# Mutating a minibinder against a Leuconostoc DUF6314 protein

The target is a DUF6314 domain-containing protein from Leuconostoc.

Target sequence: MMNLKQFFSGQWDITRTITDSDKRLYATVRGTANFCHHTQNALILEEKGQVSLVDTGRNLDFTRQYIYVFDQQGMSIYFHDDITANNGLYQAYDWDDKSKQLQPRDKYLCSLDVYDAQFHLENAKTFWQNTDVVGPHKDYHVKTIFTRKNA

Starting binder: METREKRYDLRRGSRRYSLYLRFEPRPDGTYRLTASLRSPRGITFEVNVDGLDEESVEDILSRPVRSVSPGDPDDVILWLRR

A model of the two together, with the target as the first chain:
Amino acid sequence: MMNLKQFFSGQWDITRTITDSDKRLYATVRGTANFCHHTQNALILEEKGQVSLVDTGRNLDFTRQYIYVFDQQGMSIYFHDDITANNGLYQAYDWDDKSKQLQPRDKYLCSLDVYDAQFHLENAKTFWQNTDVVGPHKDYHVKTIFTRKNA
Amino acid sequence: METREKRYDLRRGSRRYSLYLRFEPRPDGTYRLTASLRSPRGITFEVNVDGLDEESVEDILSRPVRSVSPGDPDDVILWLRR
């Protein structure tokens, strides 16, 4: 069994792209992610960085936070401010050791929009997160590459 | 030039949250936008944009808000991409 809490713990550099279904680039992101100890089975993730918007050339600064909770099946991601199972859960994942992937147990649904995300743990220093988002007014893909700091 | 604010109240099931916009005038004659996703327990996501002219402020304020997921702030980033 992979020790997921130990794997995610620590500091990472991130790069992220946001593209449409035709692979047109909407935005690029550069930043950092820090997974800090929260409880025996949980980490607090803080991301921060800068976004470059392709259409306007504008740059944005951002922050976001989540709580990652780990169990024997995999992990669950909660909104930082609420870890209740029915109210704060964003998405739960099952670990597949053969493929080295965290695959979503269920798709995340918000109104008519569907979020379908997965993780791939490439090696001790690198993982990817990919999300497809489809709804009446959105159709985009997000890829984030995490590279461990201080390797 | 004066501070402008707008709040969109949003819901997913029993989760209540808001998209909050604050445009603050700057000495160089532009606005700084702070956009945040907020819940009763705090802020889950925030972006800051500098250098907005009045036309851009009015354009952003005129946009309809579709569903914005509290768990994926990329919705806000893309909403601002124009």

All structures and binding outcomes here are computed predictions, not experimental measurements.

## 1. G71V, R81I, R82E

Given G71V, R81I and R82E, the mutant is expected to bind far more weakly than the starting design, which we keep. The binder's loop glycine made a backbone hydrogen bond to target Y66; valine instead rests against target F79, Y108 and C110. It may crowd that patch, since binder R12 stops packing on Y108. In the second helix, I81 trades target Y26 for L53, while E82 finds no steady partner.

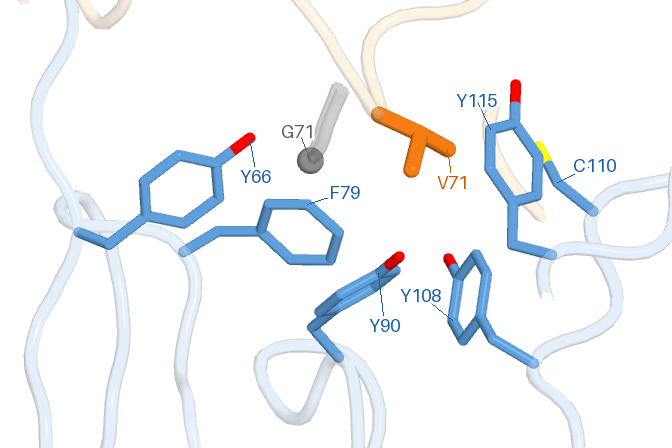
G71V near target Y66, F79, Y108 and C110, with the old side chain gray, the new one orange and target residues blue. Only one of the repeated predictions is pictured each time, with dashes for its possible hydrogen bonds; the text goes by what most predictions agree on, which may be fewer bonds.

## 2. S67D, S69D, D72S, P73L

With S67D, S69D, D72S and P73L, predicted association improves greatly, making this the best design so far. In the binder's loop, S69 touched only target C110, whereas D69 also reaches Y115 and hydrogen-bonds to Y108. D67 keeps the backbone bond to target K138, and S72 exchanges a salt bridge with target R64 for a hydrogen bond to Y140. At the start of the second helix, L73 adds target F62 to proline's contact with R64. Broader contact with these aromatic rings plausibly helps, though no mutation can take sole credit.

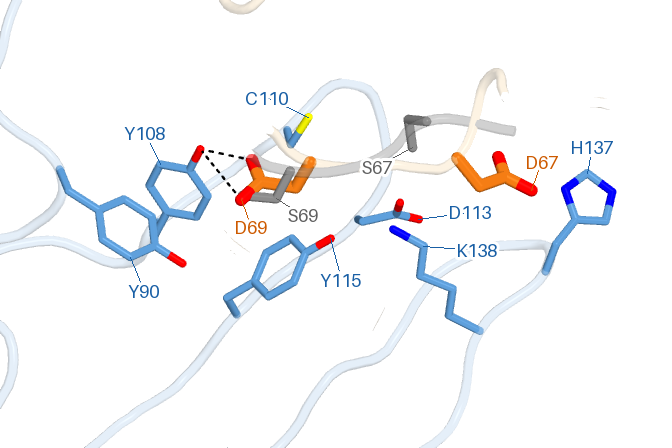
S69D and S67D near target Y108, C110, Y115 and K138.

## 3. T44M, N48F, P64S

Predicted affinity improves after T44M, N48F and P64S, and all three are carried forward. Binder positions 44 and 48 lie on the fourth strand, which pairs with a target strand, and both keep their backbone bonds, to target Q65 and D61. M44 touches target F79 as threonine did, F48 adds packing against D61, and loop position 64 still has no steady contact. The extra nonpolar surface may seal the strand pairing.

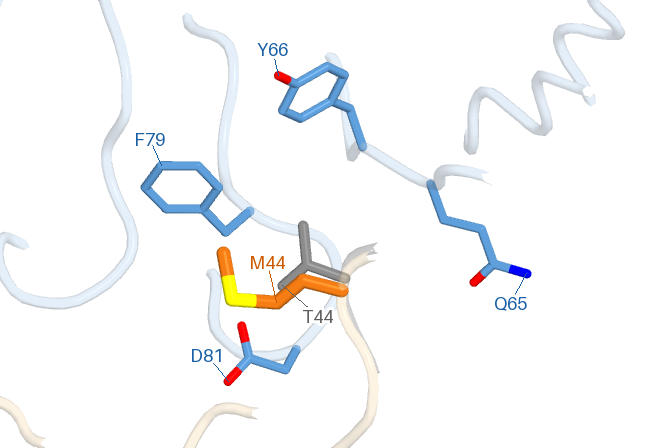
T44M beside target Q65 and F79.

## 4. F45M, V49I, L73F

The mutant with F45M, V49I and L73F has a far lower predicted affinity than the best design so far and is dropped. Each new side chain keeps its predecessor's target partners: R64 for M45, R58 and L60 for I49, and F62 and R64 for F73. These contacts do not explain the loss.

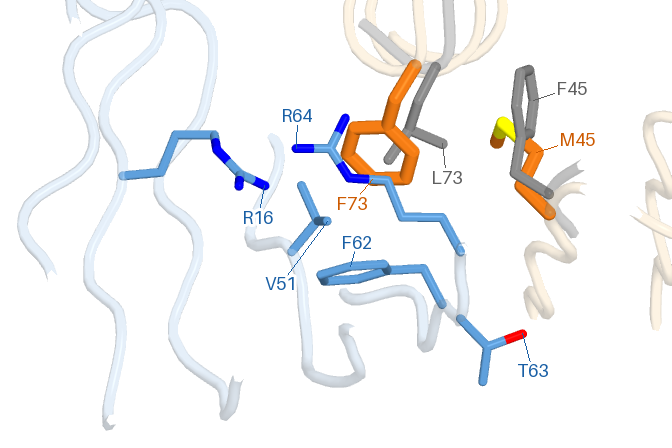
L73F and F45M near target F62 and R64.

## 5. R15N, L73Q, L78V

R15N, L73Q and L78V bring a predicted loss in affinity, so we leave them behind. R15, on the binder's second strand, formed salt bridges with target D81 and D82; neutral asparagine only packs on target N87. Polar Q73 leaves target F62 for Q65 and Y66, and the shorter V78 no longer reaches target I18. Both charge pairing and hydrophobic contact probably suffer.

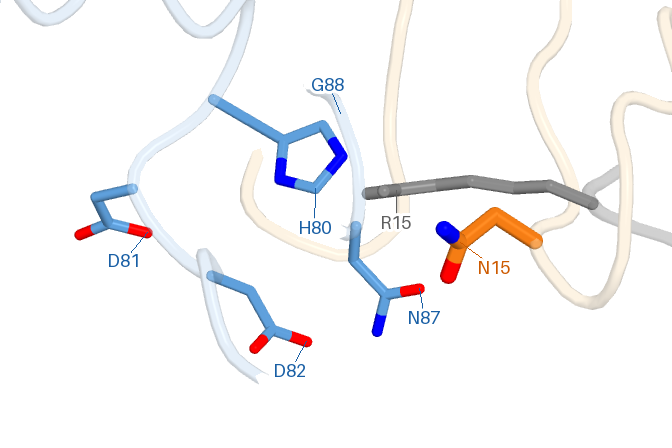
R15N near target D81, D82 and N87.

## 6. R15E, E46R, D69K, L78P

Once R15E, E46R, D69K and L78P are in, modelled affinity is far lower, and none is kept. E15 loses all steady contact, as one might expect of an acid near the target's aspartates. Binder D69 had been hydrogen-bonding to target Y115 and pairing with K138, which lysine merely grazes. P78 gives up target I18, Y26 and Y140 and may distort the helix. R46 preserves the backbone bond to target T63.

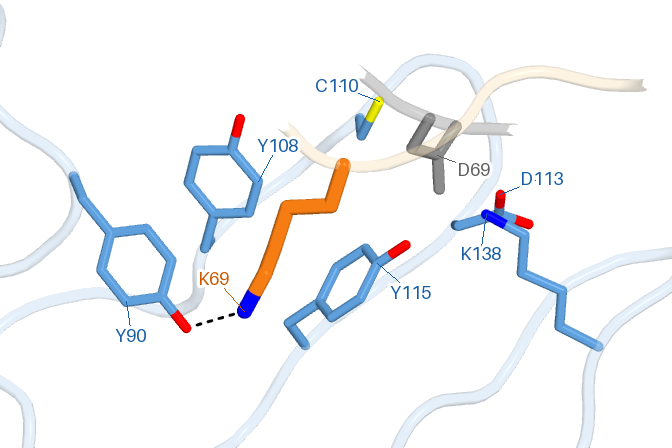
D69K near target C110, Y115 and K138.

## 7. G51D, D67E, D69L

Given G51D, D67E and D69L, we expect weaker binding than in the best design so far, which stands. Leucine at binder position 69 cannot replace the polar bonds to target Y115 and K138. E67 stays on target H137 but loses the backbone bond to K138, so the loop seems less well anchored. Position 51 goes from brushing target R58 to no steady contact.

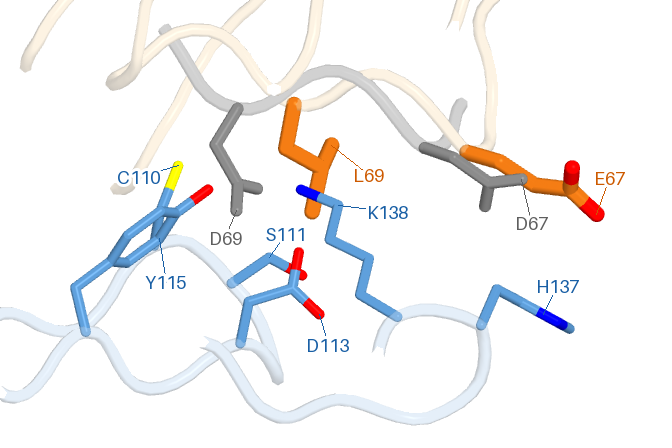
D69L and D67E near target Y115, H137 and K138.

## 8. E46L, L52R, R81M

With E46L, L52R and R81M, predicted association deteriorates sharply, and the mutant is set aside. Binder R81 lay against target Y26 and L53 and formed a salt bridge with D55. Methionine keeps only L53 of these, shifting toward target R58 and L60. R52 brings a positive charge near that same R58, probably a further cost. L46 retains the backbone bond to target T63.

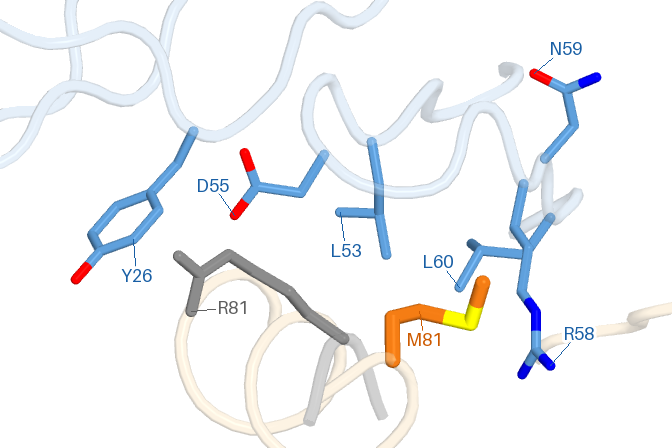
R81M among target Y26, L53, D55, R58 and L60.

## 9. L52D, D74N, L78Y

Computed affinity after L52D, D74N and L78Y is much reduced, so we discard them. Both helix positions, 74 and 78, lose target I18 while staying on Y140. Y78 keeps target Y26 and reaches K138, suggesting that the ring cannot settle where leucine did. D52 makes no steady contact, even with target R58 nearby.

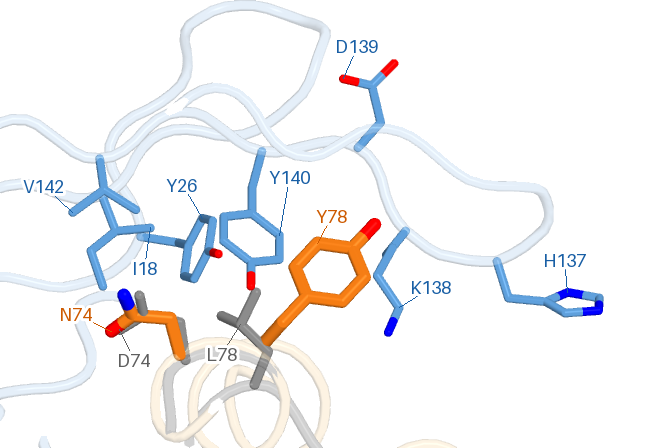
L78Y and D74N near target I18, Y26, K138 and Y140.

## 10. R66L, D69N, S72D, L73P

For R66L, D69N, S72D and L73P, predicted affinity is far lower, leaving the best design so far in place. N69 still hydrogen-bonds to target Y115 but lacks the charge to pair with K138. Restoring the binder's original D72 and P73 adds hydrogen bonds to target Y115 and Y140 but costs position 73 its contact with F62. The new bonds apparently do not compensate. Neither residue at binder position 66 has a steady contact.

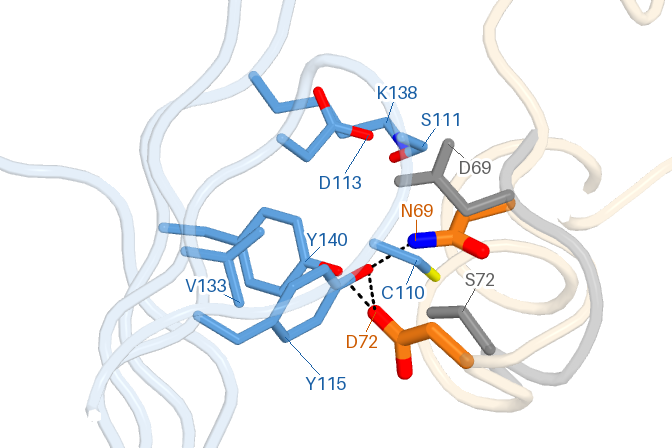
D69N and S72D near target Y115, K138 and Y140.

## 11. M44V, E46F, D67V, L78V

M44V, E46F, D67V and L78V give a modelled loss in affinity and are not retained. V44 and F46 keep the backbone bonds to target Q65 and T63, and V67 still holds target H137 and K138. Valine at binder position 78 again misses target I18, a plausible contributor to the loss.

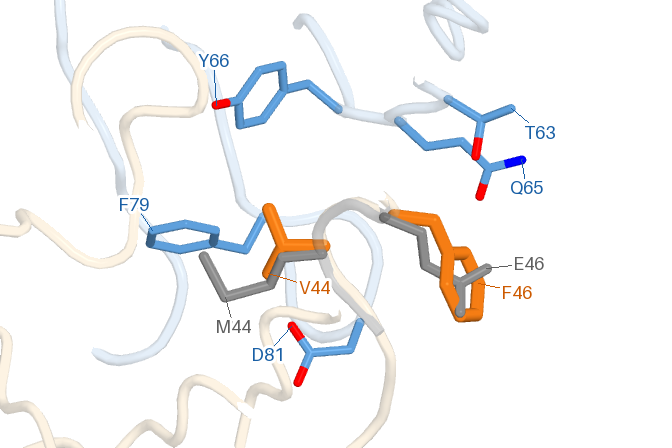
M44V and E46F beside target T63, Q65 and F79.

## 12. S39Y, L52F, D69E, R81E

Once S39Y, L52F, D69E and R81E are introduced, predicted affinity falls steeply, and we pass over this mutant. On the binder's third strand, Y39 abandons serine's hydrogen bond to target D81 and leans on F79. E69 bonds to target Y108 instead of Y115 and K138. Binder E81 swaps target D55 for R58 as its salt-bridge partner and leaves Y26, while F52 only skims R58. The replacement partners seem a poor exchange.

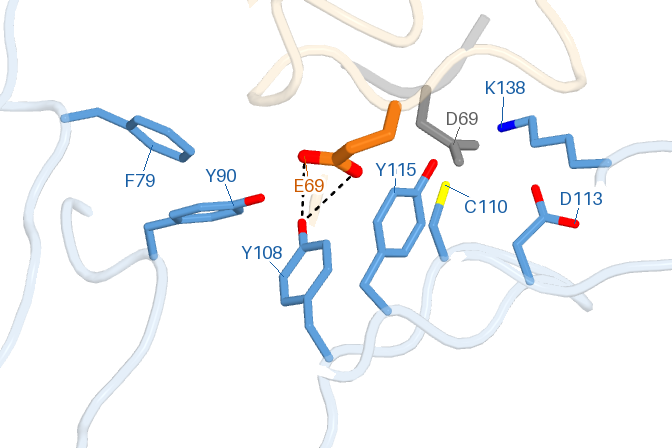
D69E near target Y108, C110, Y115 and K138.

## 13. R41Q, F45L, D69E

Given R41Q, F45L and D69E, predicted binding falls short of the best design so far, which we retain. E69 again turns to target Y108 and loses K138, suggesting that length matters here as well as charge. In a binder loop, Q41 keeps target D81 but loses D82. L45 packs on target R64 as phenylalanine did.

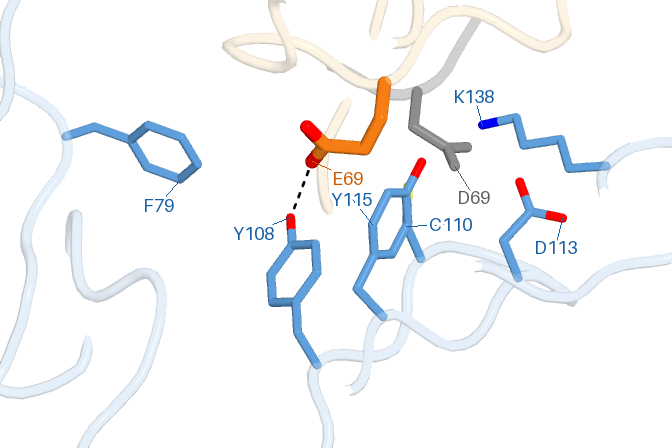
D69E among target Y108, D113, Y115 and K138.

## 14. F48P, L52F, R81K

With F48P, L52F and R81K, modelled association deteriorates severely, and the mutant is rejected. The binder cannot be placed reliably, so there are no new contacts to read. Proline lacks an amide hydrogen and may break the strand pairing that F48 made with target D61. We cannot separate that from changing L52, near target R58, or R81, the partner of target D55.

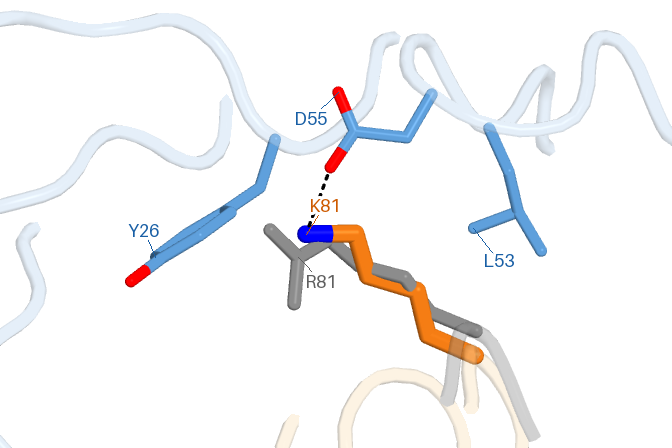
R81K near target Y26, L53 and D55.

## 15. F48E, L73F, D75Y, L78F

Predicted affinity after F48E, L73F, D75Y and L78F is greatly reduced, and none goes forward. Binder D75 hydrogen-bonded to target Y115 and Y140 and paired with K138; tyrosine only packs against the last two. E48 keeps its backbone bond but puts an acid beside target D61. F78 retains only target Y26, while F73 keeps leucine's partners. Lost bonds, repulsion and poorer packing may all contribute.

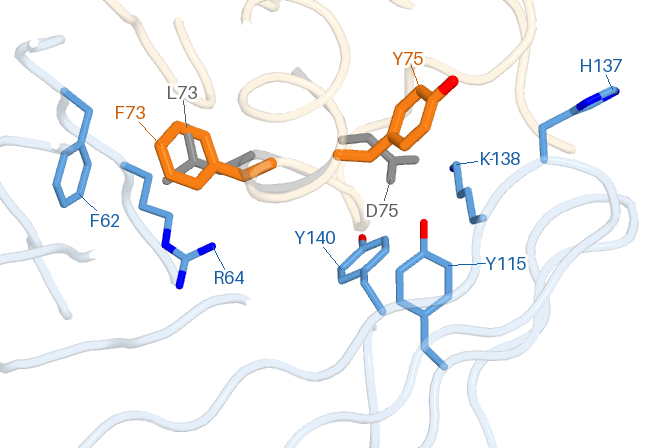
D75Y and L73F near target F62, R64, Y115, K138 and Y140.

## 16. S39A, R41F, D50E

With S39A, R41F and D50E, computed affinity is about the same, so the best design so far stays. A39 loses the hydrogen bond to target D81 but still touches it, and F41 covers target D81 and D82 as arginine did. E50 keeps the backbone bond to target R58 and no longer sets its charge near D61. These positions seem tolerant, although small effects could cancel.

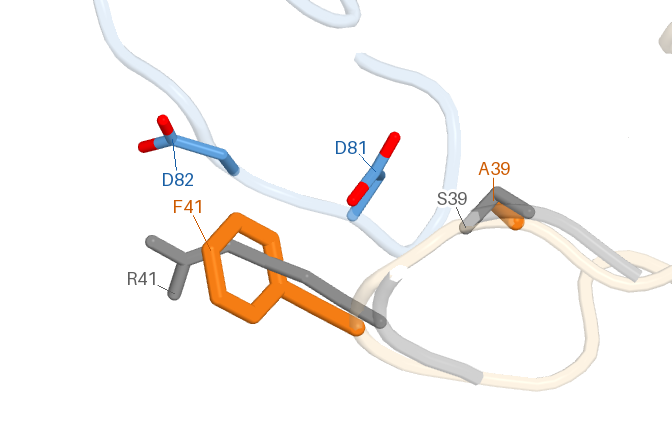
R41F and S39A beside target D81 and D82.

## The best design and what the target wants

Mutant 3 is the best overall, carrying T44M, N48F, P64S, S67D, S69D, D72S and P73L. Its interface is modelled with confidence, and it is predicted to bind far better than the starting design.

Final binder: METREKRYDLRRGSRRYSLYLRFEPRPDGTYRLTASLRSPRGIMFEVFVDGLDEESVEDILSRSVRDVDPGSLDDVILWLRR

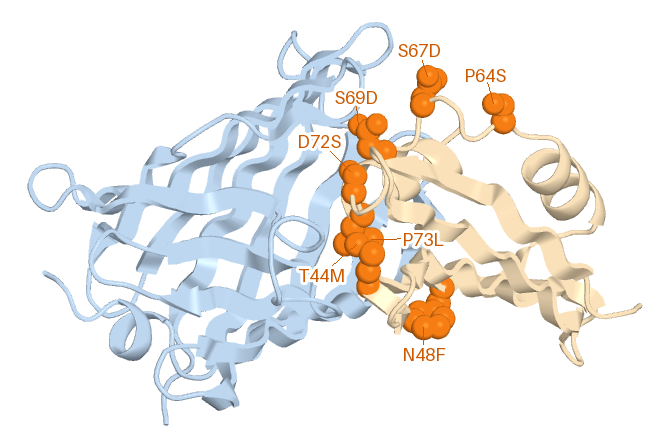
The final complex, with the target pale blue, the binder pale orange and side chains that differ from the start as orange spheres.

Because mutations always came in groups, preferences at single positions are inferences. The predictions favor an unbroken strand at binder positions 44 to 50, paired with target Q65, T63, D61 and R58, with nonpolar side chains at 44 and 48. Leucine suits binder position 73, against target F62 and R64, and position 78, where every substitute lost target I18.

They also favor matched charges: binder aspartates at 69 and 75 for target Y115 and K138, arginine at 15 for target D81 and D82, and arginine at 81 for target D55 and Y26. Binder positions 39, 41 and 50 appear to allow more freedom.

The predictions argue against proline in the paired strand or at 78, smaller or aromatic replacements for L78, and changes to the length or charge of D69. They likewise disfavor an acid at binder position 15 or 48, or an arginine at 52, each of which faces a like charge on the target.